Single-residue variants of a minibinder against general stress protein CsbD

The target is general stress protein CsbD from Mycobacteriaceae.

Target sequence: MATDREPPQQSHALDEVHEAERRAARARERAAHVGLSAAKSFERSAKRHDELADTQQDSIRRGMPAPEVNEESSARHREAADEDRHLAQRKRDQSEAGLSPSPEG

Starting binder sequence: MSDEEIMDEIDELVKEIDGLLSTPREAIAYTAILLIAPPKPLLEFLRKMAKYLKEEEPSPEESYRVLMRFYNKVKRELAAAQ

Predicted starting complex, target first:
């Protein structure tokens, strides 16, 4: 039984392309997973800002706010929360695009 | 160490470091590194970075600077290899 091999140069080059493609795919997956985790961090930050704004509003309503607490400081936390949620969504969209299959299928 | 073993350790360290970073700014820099760094320099950096984060407990600003310094180093080395 004779075995005819492809020339080593062609087989080696194809292996190198396959290895490069695997490395690129794993890099994209790692970046996407970190990106989704970053989105969750933005969401946690937004939640903390809303909680601070709630606490500040409660203290104002009770007539006992700390010196730096007022409607503007509470509103700044609401705005920060909104911005964090927007950034979270943008980061989710970017990260999910990075998990898309290669166009070459 | 085989290429598969390198990549598996990278995957584990990536998850660990992701859990230790606290701000979006750090995560953005970290994501950029993961996209461009070759496996061996990346593994060495991730080992040092994980140890640094756990033992030194740097501020987010300090962590961001370390991430950006490594990112810029990799960019220079990639450009020089062309």
């Amino acid at each position: 039984m004779a075995t005819d091999r492809e020339p080593p140069q062609q087989s080696h080059a194809l292996d190198e392309v396959h290895e490069a493609e695997r490395r690129a795919a794993r890099a994209r997956e790692r970046a996407a997973h970190v990106g989704l985790s970053a989105a969750k961090s933005f969401e946690r930050s937004a939640k903390r800002h809303d909680e601070l704004a709630d606490t500040q509003q409660d203290s104002i309503r009770r007539g006992m706010p700390a010196p730096e607490v007022n409607e503007e400081s509470s509103a700044r936390h609401r705005e920060a929360a909104d911005e964090d949620r927007h950034l979270a969504q943008r980061k989710r969209d970017q990260s999910e695009a990075g998990l898309s299959p290669s166009p070459e299928g | 160490m085989s290429d598969e073993e390198i990549m598996d350790e990278i995957d584990e360290l990536v998850k660990e470091i992701d859990g230790l970073l606290s701000t979006p700014r750090e995560a953005i820099a970290y994501t950029a590194i993961l996209l461009i760094a070759p496996p061996k320099p990346l593994l060495e950096f991730l080992r040092k970075m994980a140890k640094y984060l756990k033992e030194e407990e740097p501020s987010p600003e300090e962590s961001y600077r370390v991430l950006m310094r490594f990112y810029n180093k990799v960019k220079r080395e990639l450009a020089a290899a062309q």

All structures and binding effects described here are computed, and none has been measured.

The first candidate carries I10W in helix 1 of the binder. With this swap present, the binder's hold on the target is predicted to loosen. Neither version can be placed reliably on the target, so contacts cannot explain why the bulky indole fares worse than isoleucine. The starting sequence remains the working design, against which the next swap is judged.

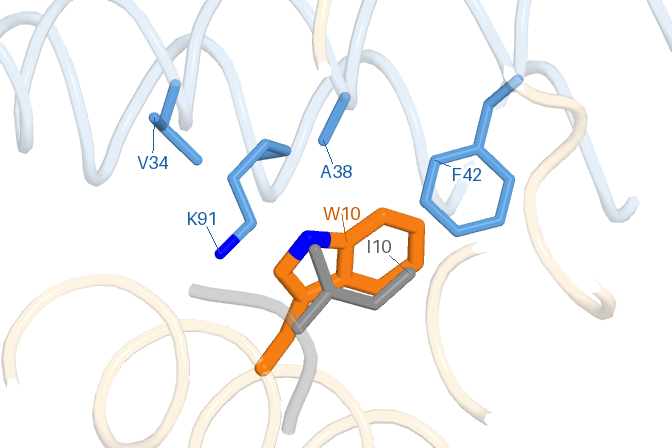
I10W near target Val34, Ala38, Phe42 and Lys91, with the earlier binder overlaid on the new pose (old side chain gray, new side chain orange, target residues blue). Throughout, dashed lines are the polar contacts of just the one model drawn; the text follows the consensus of the predictions, so the two can differ.

The swap D8S, also in helix 1, has no expected effect on affinity. It exchanges a negative carboxylate for a small neutral hydroxyl, but the binder's placement is uncertain with either. The working design keeps Asp8.

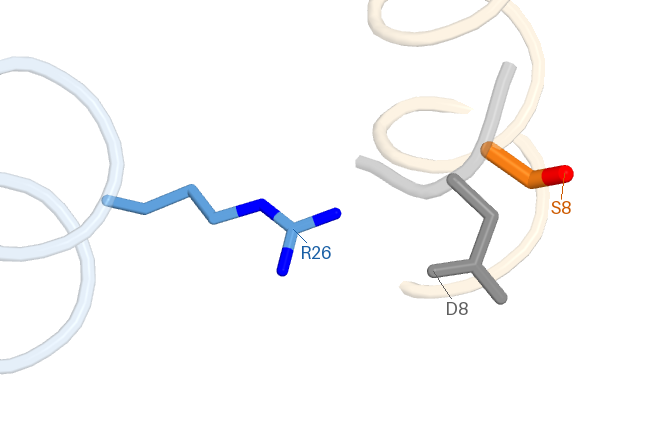
D8S, shown with target Arg26.

Under Y30L, in helix 2, predicted binding is improved. With Tyr30 the binder has no well-defined position on the target, whereas with Leu30 it adopts one in which the leucine rests against target Val34. A compact aliphatic side chain plausibly fits this hydrophobic spot better than a long ring with a polar tip. Leu30 enters the working design.

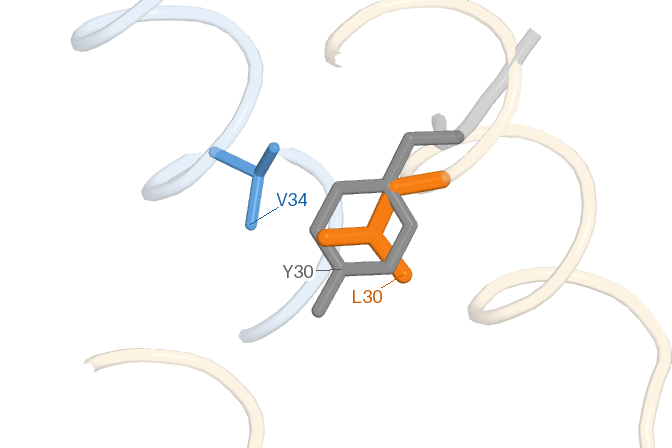
Y30L, shown with target Val34.

When M7Q is introduced into helix 1, the modelled hold on the target tightens. Binder Met7 lies against target Arg26. Gln7 keeps that contact and adds hydrogen bonding to target Arg30, partly through the backbone. The amide probably suits this arginine-rich patch because it has a reach similar to methionine's and accepts hydrogen bonds much more readily. The swap is carried forward.

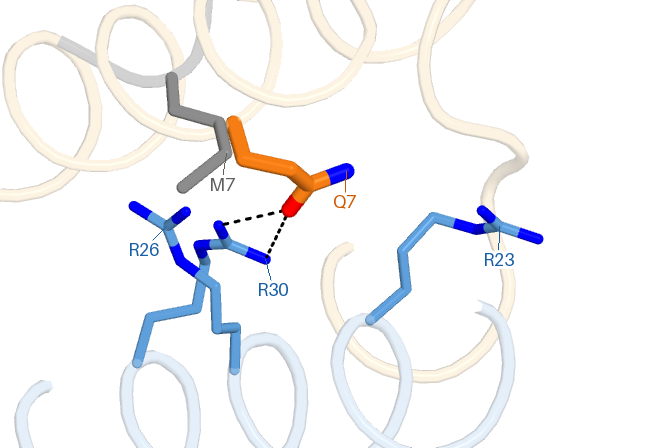
M7Q among target Arg23, Arg26 and Arg30.

The next candidate carries L34F in helix 2, and the computed effect on affinity is strongly detrimental. Binder Leu34 sits against target Arg30 and Ala31, while the phenylalanine version yields no reliable complex. Packing against an alanine brings two helices close together, which may leave too little room for a rigid ring. Leu34 stays.

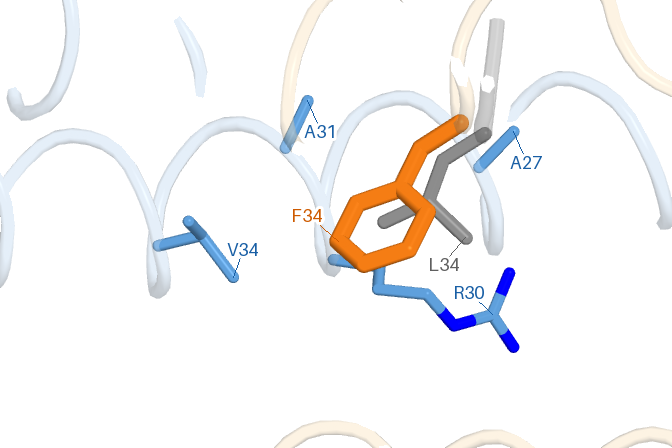
L34F, shown with target Ala27, Arg30, Ala31 and Val34.

Binding under P24M, near the start of helix 2, is predicted to be severely impaired. Binder Pro24 contacts target Ser41 and Phe42, but with Met24 the binder's placement becomes uncertain. The longer side chain may not fit where the compact proline ring does. The working design is unchanged.

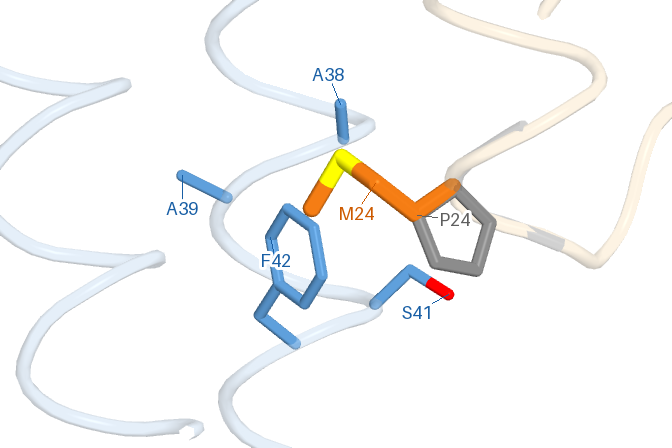
P24M overlaid on the earlier pose, with target Ala38, Ala39, Ser41 and Phe42.

With P24G at the same position, the binder's hold is expected to tighten. Proline's packing against target Ser41 and Phe42 gives way to a glycine that only grazes these residues and target Ala38. Since direct contact becomes lighter, the gain may come from clearance that lets the rest of helix 2 settle against the target. Gly24 joins the working design.

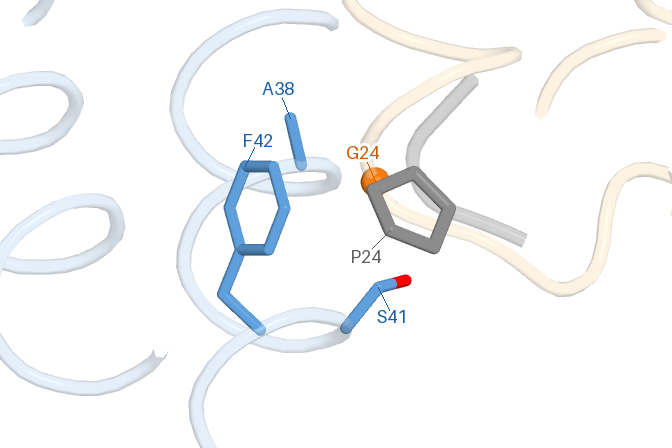
P24G beside target Ala38, Ser41 and Phe42.

For G24Q, the predicted effect on affinity is highly unfavorable. The glancing contact of binder Gly24 with target Ala38, Ser41 and Phe42 is replaced by an arrangement too uncertain to interpret. Polar glutamine thus behaves like hydrophobic methionine, which suggests that size matters more than polarity here. Gly24 is retained.

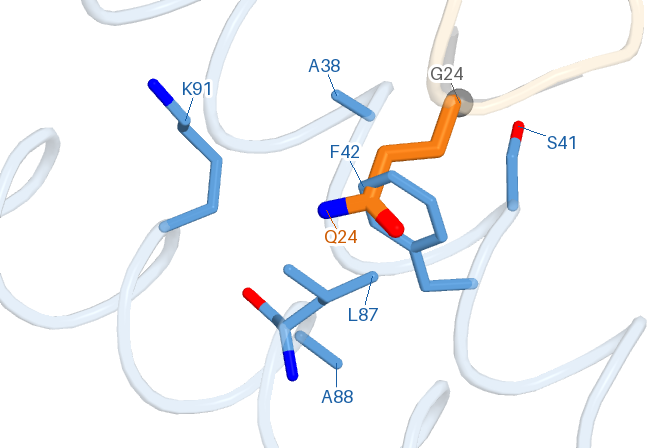
G24Q overlaid on the earlier pose, with target Ala38, Ser41, Phe42, Leu87, Ala88 and Lys91.

Under T31S, in helix 2, modelled binding is preserved. Binder Thr31 fits against target Ala31 and Val34. Ser31 maintains both contacts and forms a hydrogen bond to the backbone of target Ala31. The new bond brings no evident net gain, perhaps because losing threonine's methyl group offsets it. The working design keeps Thr31.

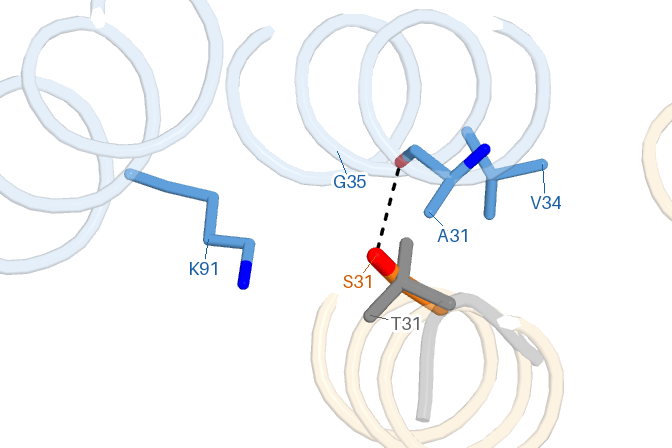
T31S, shown with target Ala31, Val34, Gly35 and Lys91.

With I28F in helix 2, the binder's hold is predicted to loosen greatly. Binder Ile28 lies against target Phe42 and Lys91. Phe28 keeps only the lysine contact, and elsewhere binder Asp18 loses its contact with target Val34. Rather than pairing with the target's phenylalanine, the larger ring appears to disturb how the helices meet. The swap is not adopted.

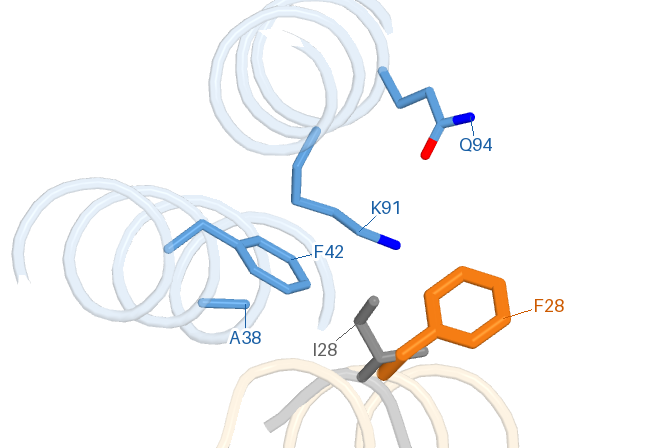
I28F among target Ala38, Phe42, Lys91 and Gln94.

Another helix 2 candidate carries A27K, and its computed effect on affinity is beneficial. Binder Ala27 touches only target Ala38. Lys27 keeps that contact, extends along target Ser37, and hydrogen-bonds to target Ser37 and Ser41. Lysine seems well matched to this surface, since its methylene groups can pack while its amine donates hydrogen bonds to the serines.

These gains apparently outweigh placing a positive charge near target Arg44 and losing the contact between binder Asp18 and target Val34. Binder Asp3 is also no longer close to the like-charged target Glu19, which may help. Lys27 is carried forward.

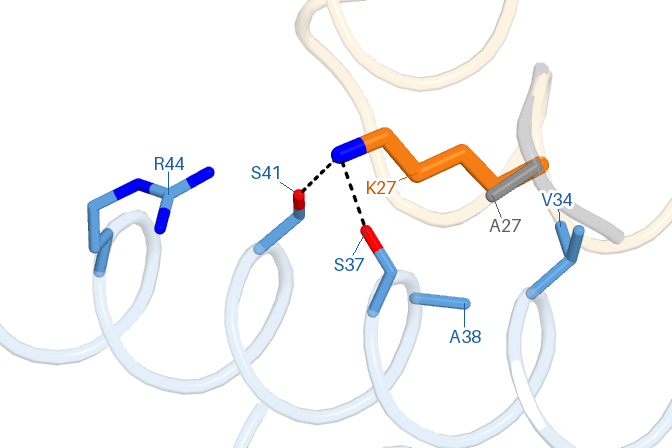
A27K, shown with target Val34, Ser37, Ala38, Ser41 and Arg44.

Under G24P, which restores the starting residue, predicted binding is impaired. Binder Pro24 rests more fully on target Ser41 and Phe42 than glycine does, but binder Lys27 loses its hydrogen bond to target Ser41. Even proline's modest bulk seems to interfere with the fit of nearby residues. Glycine is preferred both with and without Lys27, and it stays.

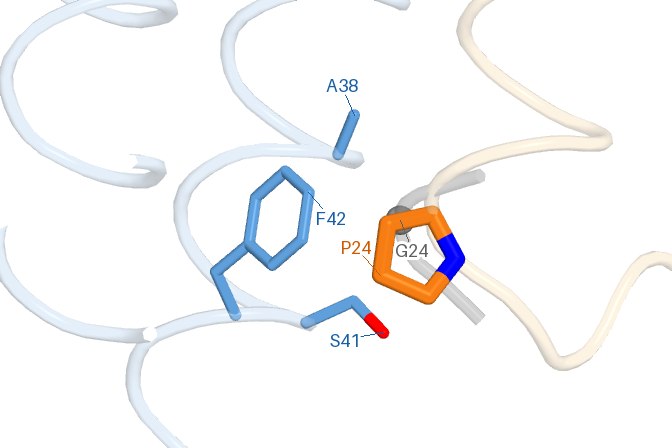
G24P beside target Ala38, Ser41 and Phe42.

When K27Y is present, the modelled hold on the target weakens. Binder Tyr27 spreads over target Val34, Ser37, Ala38 and Ser41 and removes the like-charge pairing with target Arg44. Binder Ser22 and Gly24 also gain backbone hydrogen bonds to target Ser41. However, lysine's hydrogen bonds to the target serines are lost, and the new contacts apparently do not make up for them. The working design retains Lys27.

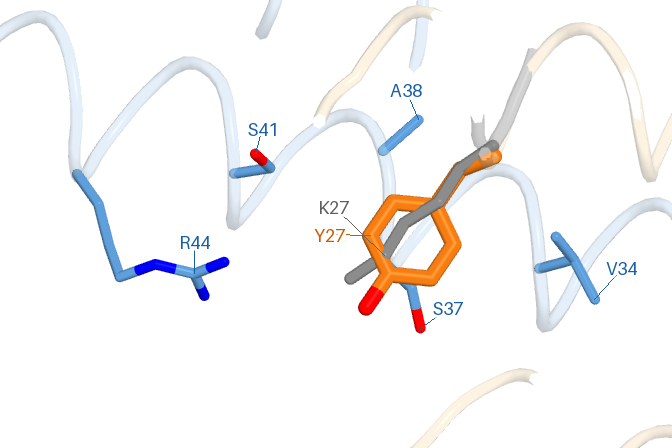
K27Y, shown with target Val34, Ser37, Ala38, Ser41 and Arg44.

The expected effect of D11P, in helix 1, is a large loss of affinity. Binder Asp11 forms salt bridges with target Arg26 and Arg30, whereas the proline candidate has no dependable binding mode. Proline both removes the charge and lacks the backbone NH needed within a helix, and this swap cannot separate the two effects. Asp11 is kept.

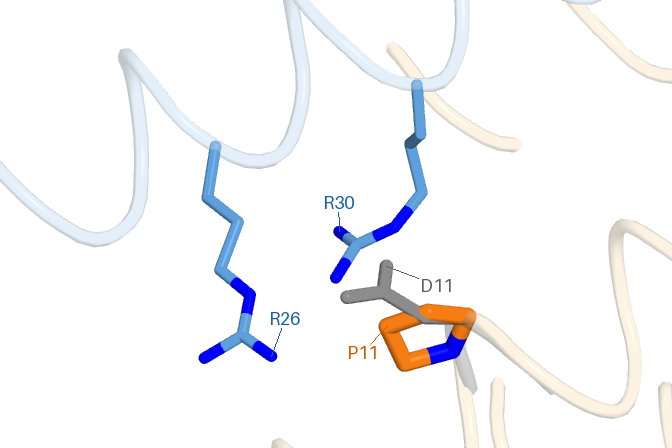
D11P overlaid on the earlier pose, with target Arg26 and Arg30.

Binding under D18Y, further along helix 1, is predicted to be greatly impaired. Binder Asp18 hydrogen-bonds to target Ser37, and with Tyr18 the binder can no longer be positioned with confidence. A large ring probably cannot reproduce the short polar contact and may crowd the target helix. Asp18 remains in the working design.

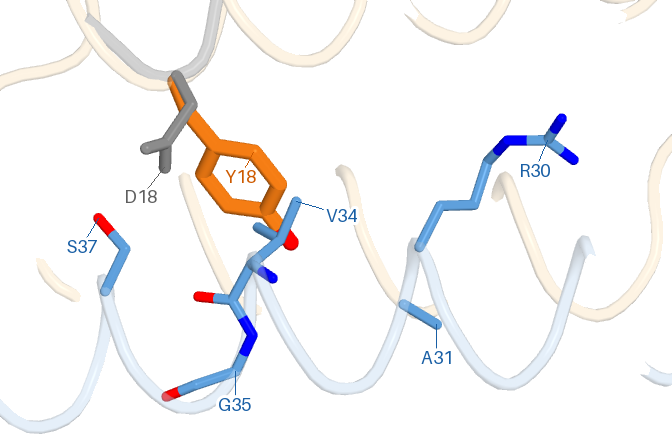
D18Y overlaid on the earlier pose, with target Arg30, Ala31, Val34, Gly35 and Ser37.

With G24I in helix 2, the computed hold on the target loosens sharply. Binder Gly24 brushes target Ala38, Ser41 and Phe42, but Ile24 makes no consistent contact and the binder shifts. Binder Lys27 loses its hydrogen bond to target Ser41, and binder Ile28 parts from target Lys91. The branched side chain probably forces the shift, in keeping with the other larger residues tried here. Gly24 is retained.

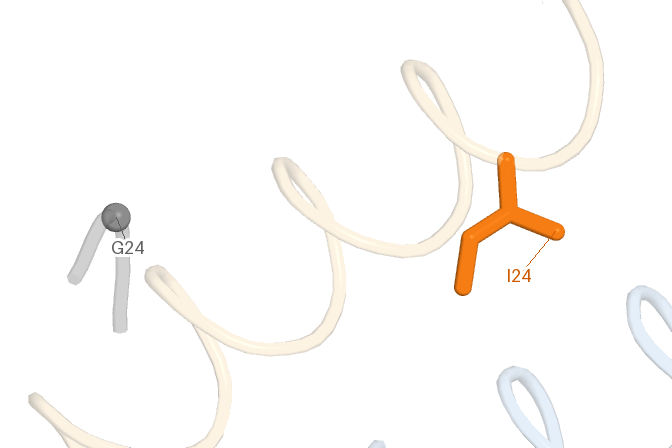
G24I, with the earlier binder overlaid on the new pose.

The best design of the series combines M7Q, P24G, A27K and Y30L. Its predicted binding is far better than that of the starting sequence, and its interface is modelled with confidence.

Final binder sequence: MSDEEIQDEIDELVKEIDGLLSTGREKIALTAILLIAPPKPLLEFLRKMAKYLKEEEPSPEESYRVLMRFYNKVKRELAAAQ

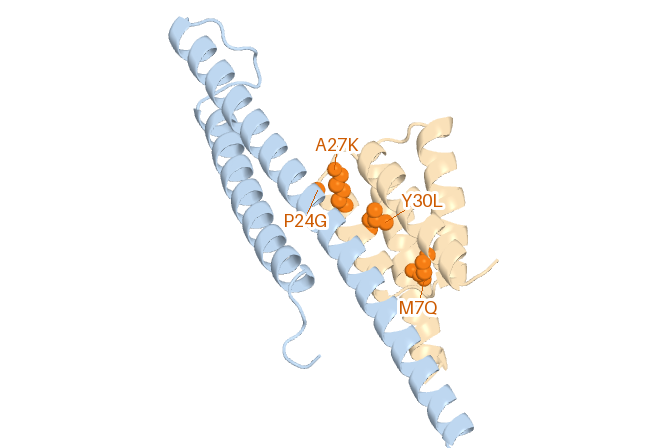
The final complex, with the target in pale blue, the binder in pale orange and the side chains that differ from the start as orange spheres.

Against this target, the predictions favor a largely polar and acidic face on binder helix 1. Gln7 hydrogen-bonds to target Arg30, Asp11 pairs with target Arg26 and Arg30, and Asp18 hydrogen-bonds to target Ser37, while Ile10 adds packing against target Arg30. Binder Asp8 also forms a salt bridge with target Arg26, although its importance is unclear because serine was tried only before the binder had a defined position.

On binder helix 2, the predictions favor compact, mostly aliphatic side chains. Ile28 meets target Phe42 and Lys91, and Leu30, Thr31, Leu34 and Leu35 together cover target Arg28, Arg30, Ala31 and Val34. Serine serves about as well as threonine at binder position 31. Among the residues tried, glycine fares best at binder position 24, and lysine, which reaches the target serines, fares best at position 27. The predictions argue against added bulk at binder position 24, proline at 11, and the aromatic residues tried at 10, 18, 27, 28, 30 and 34.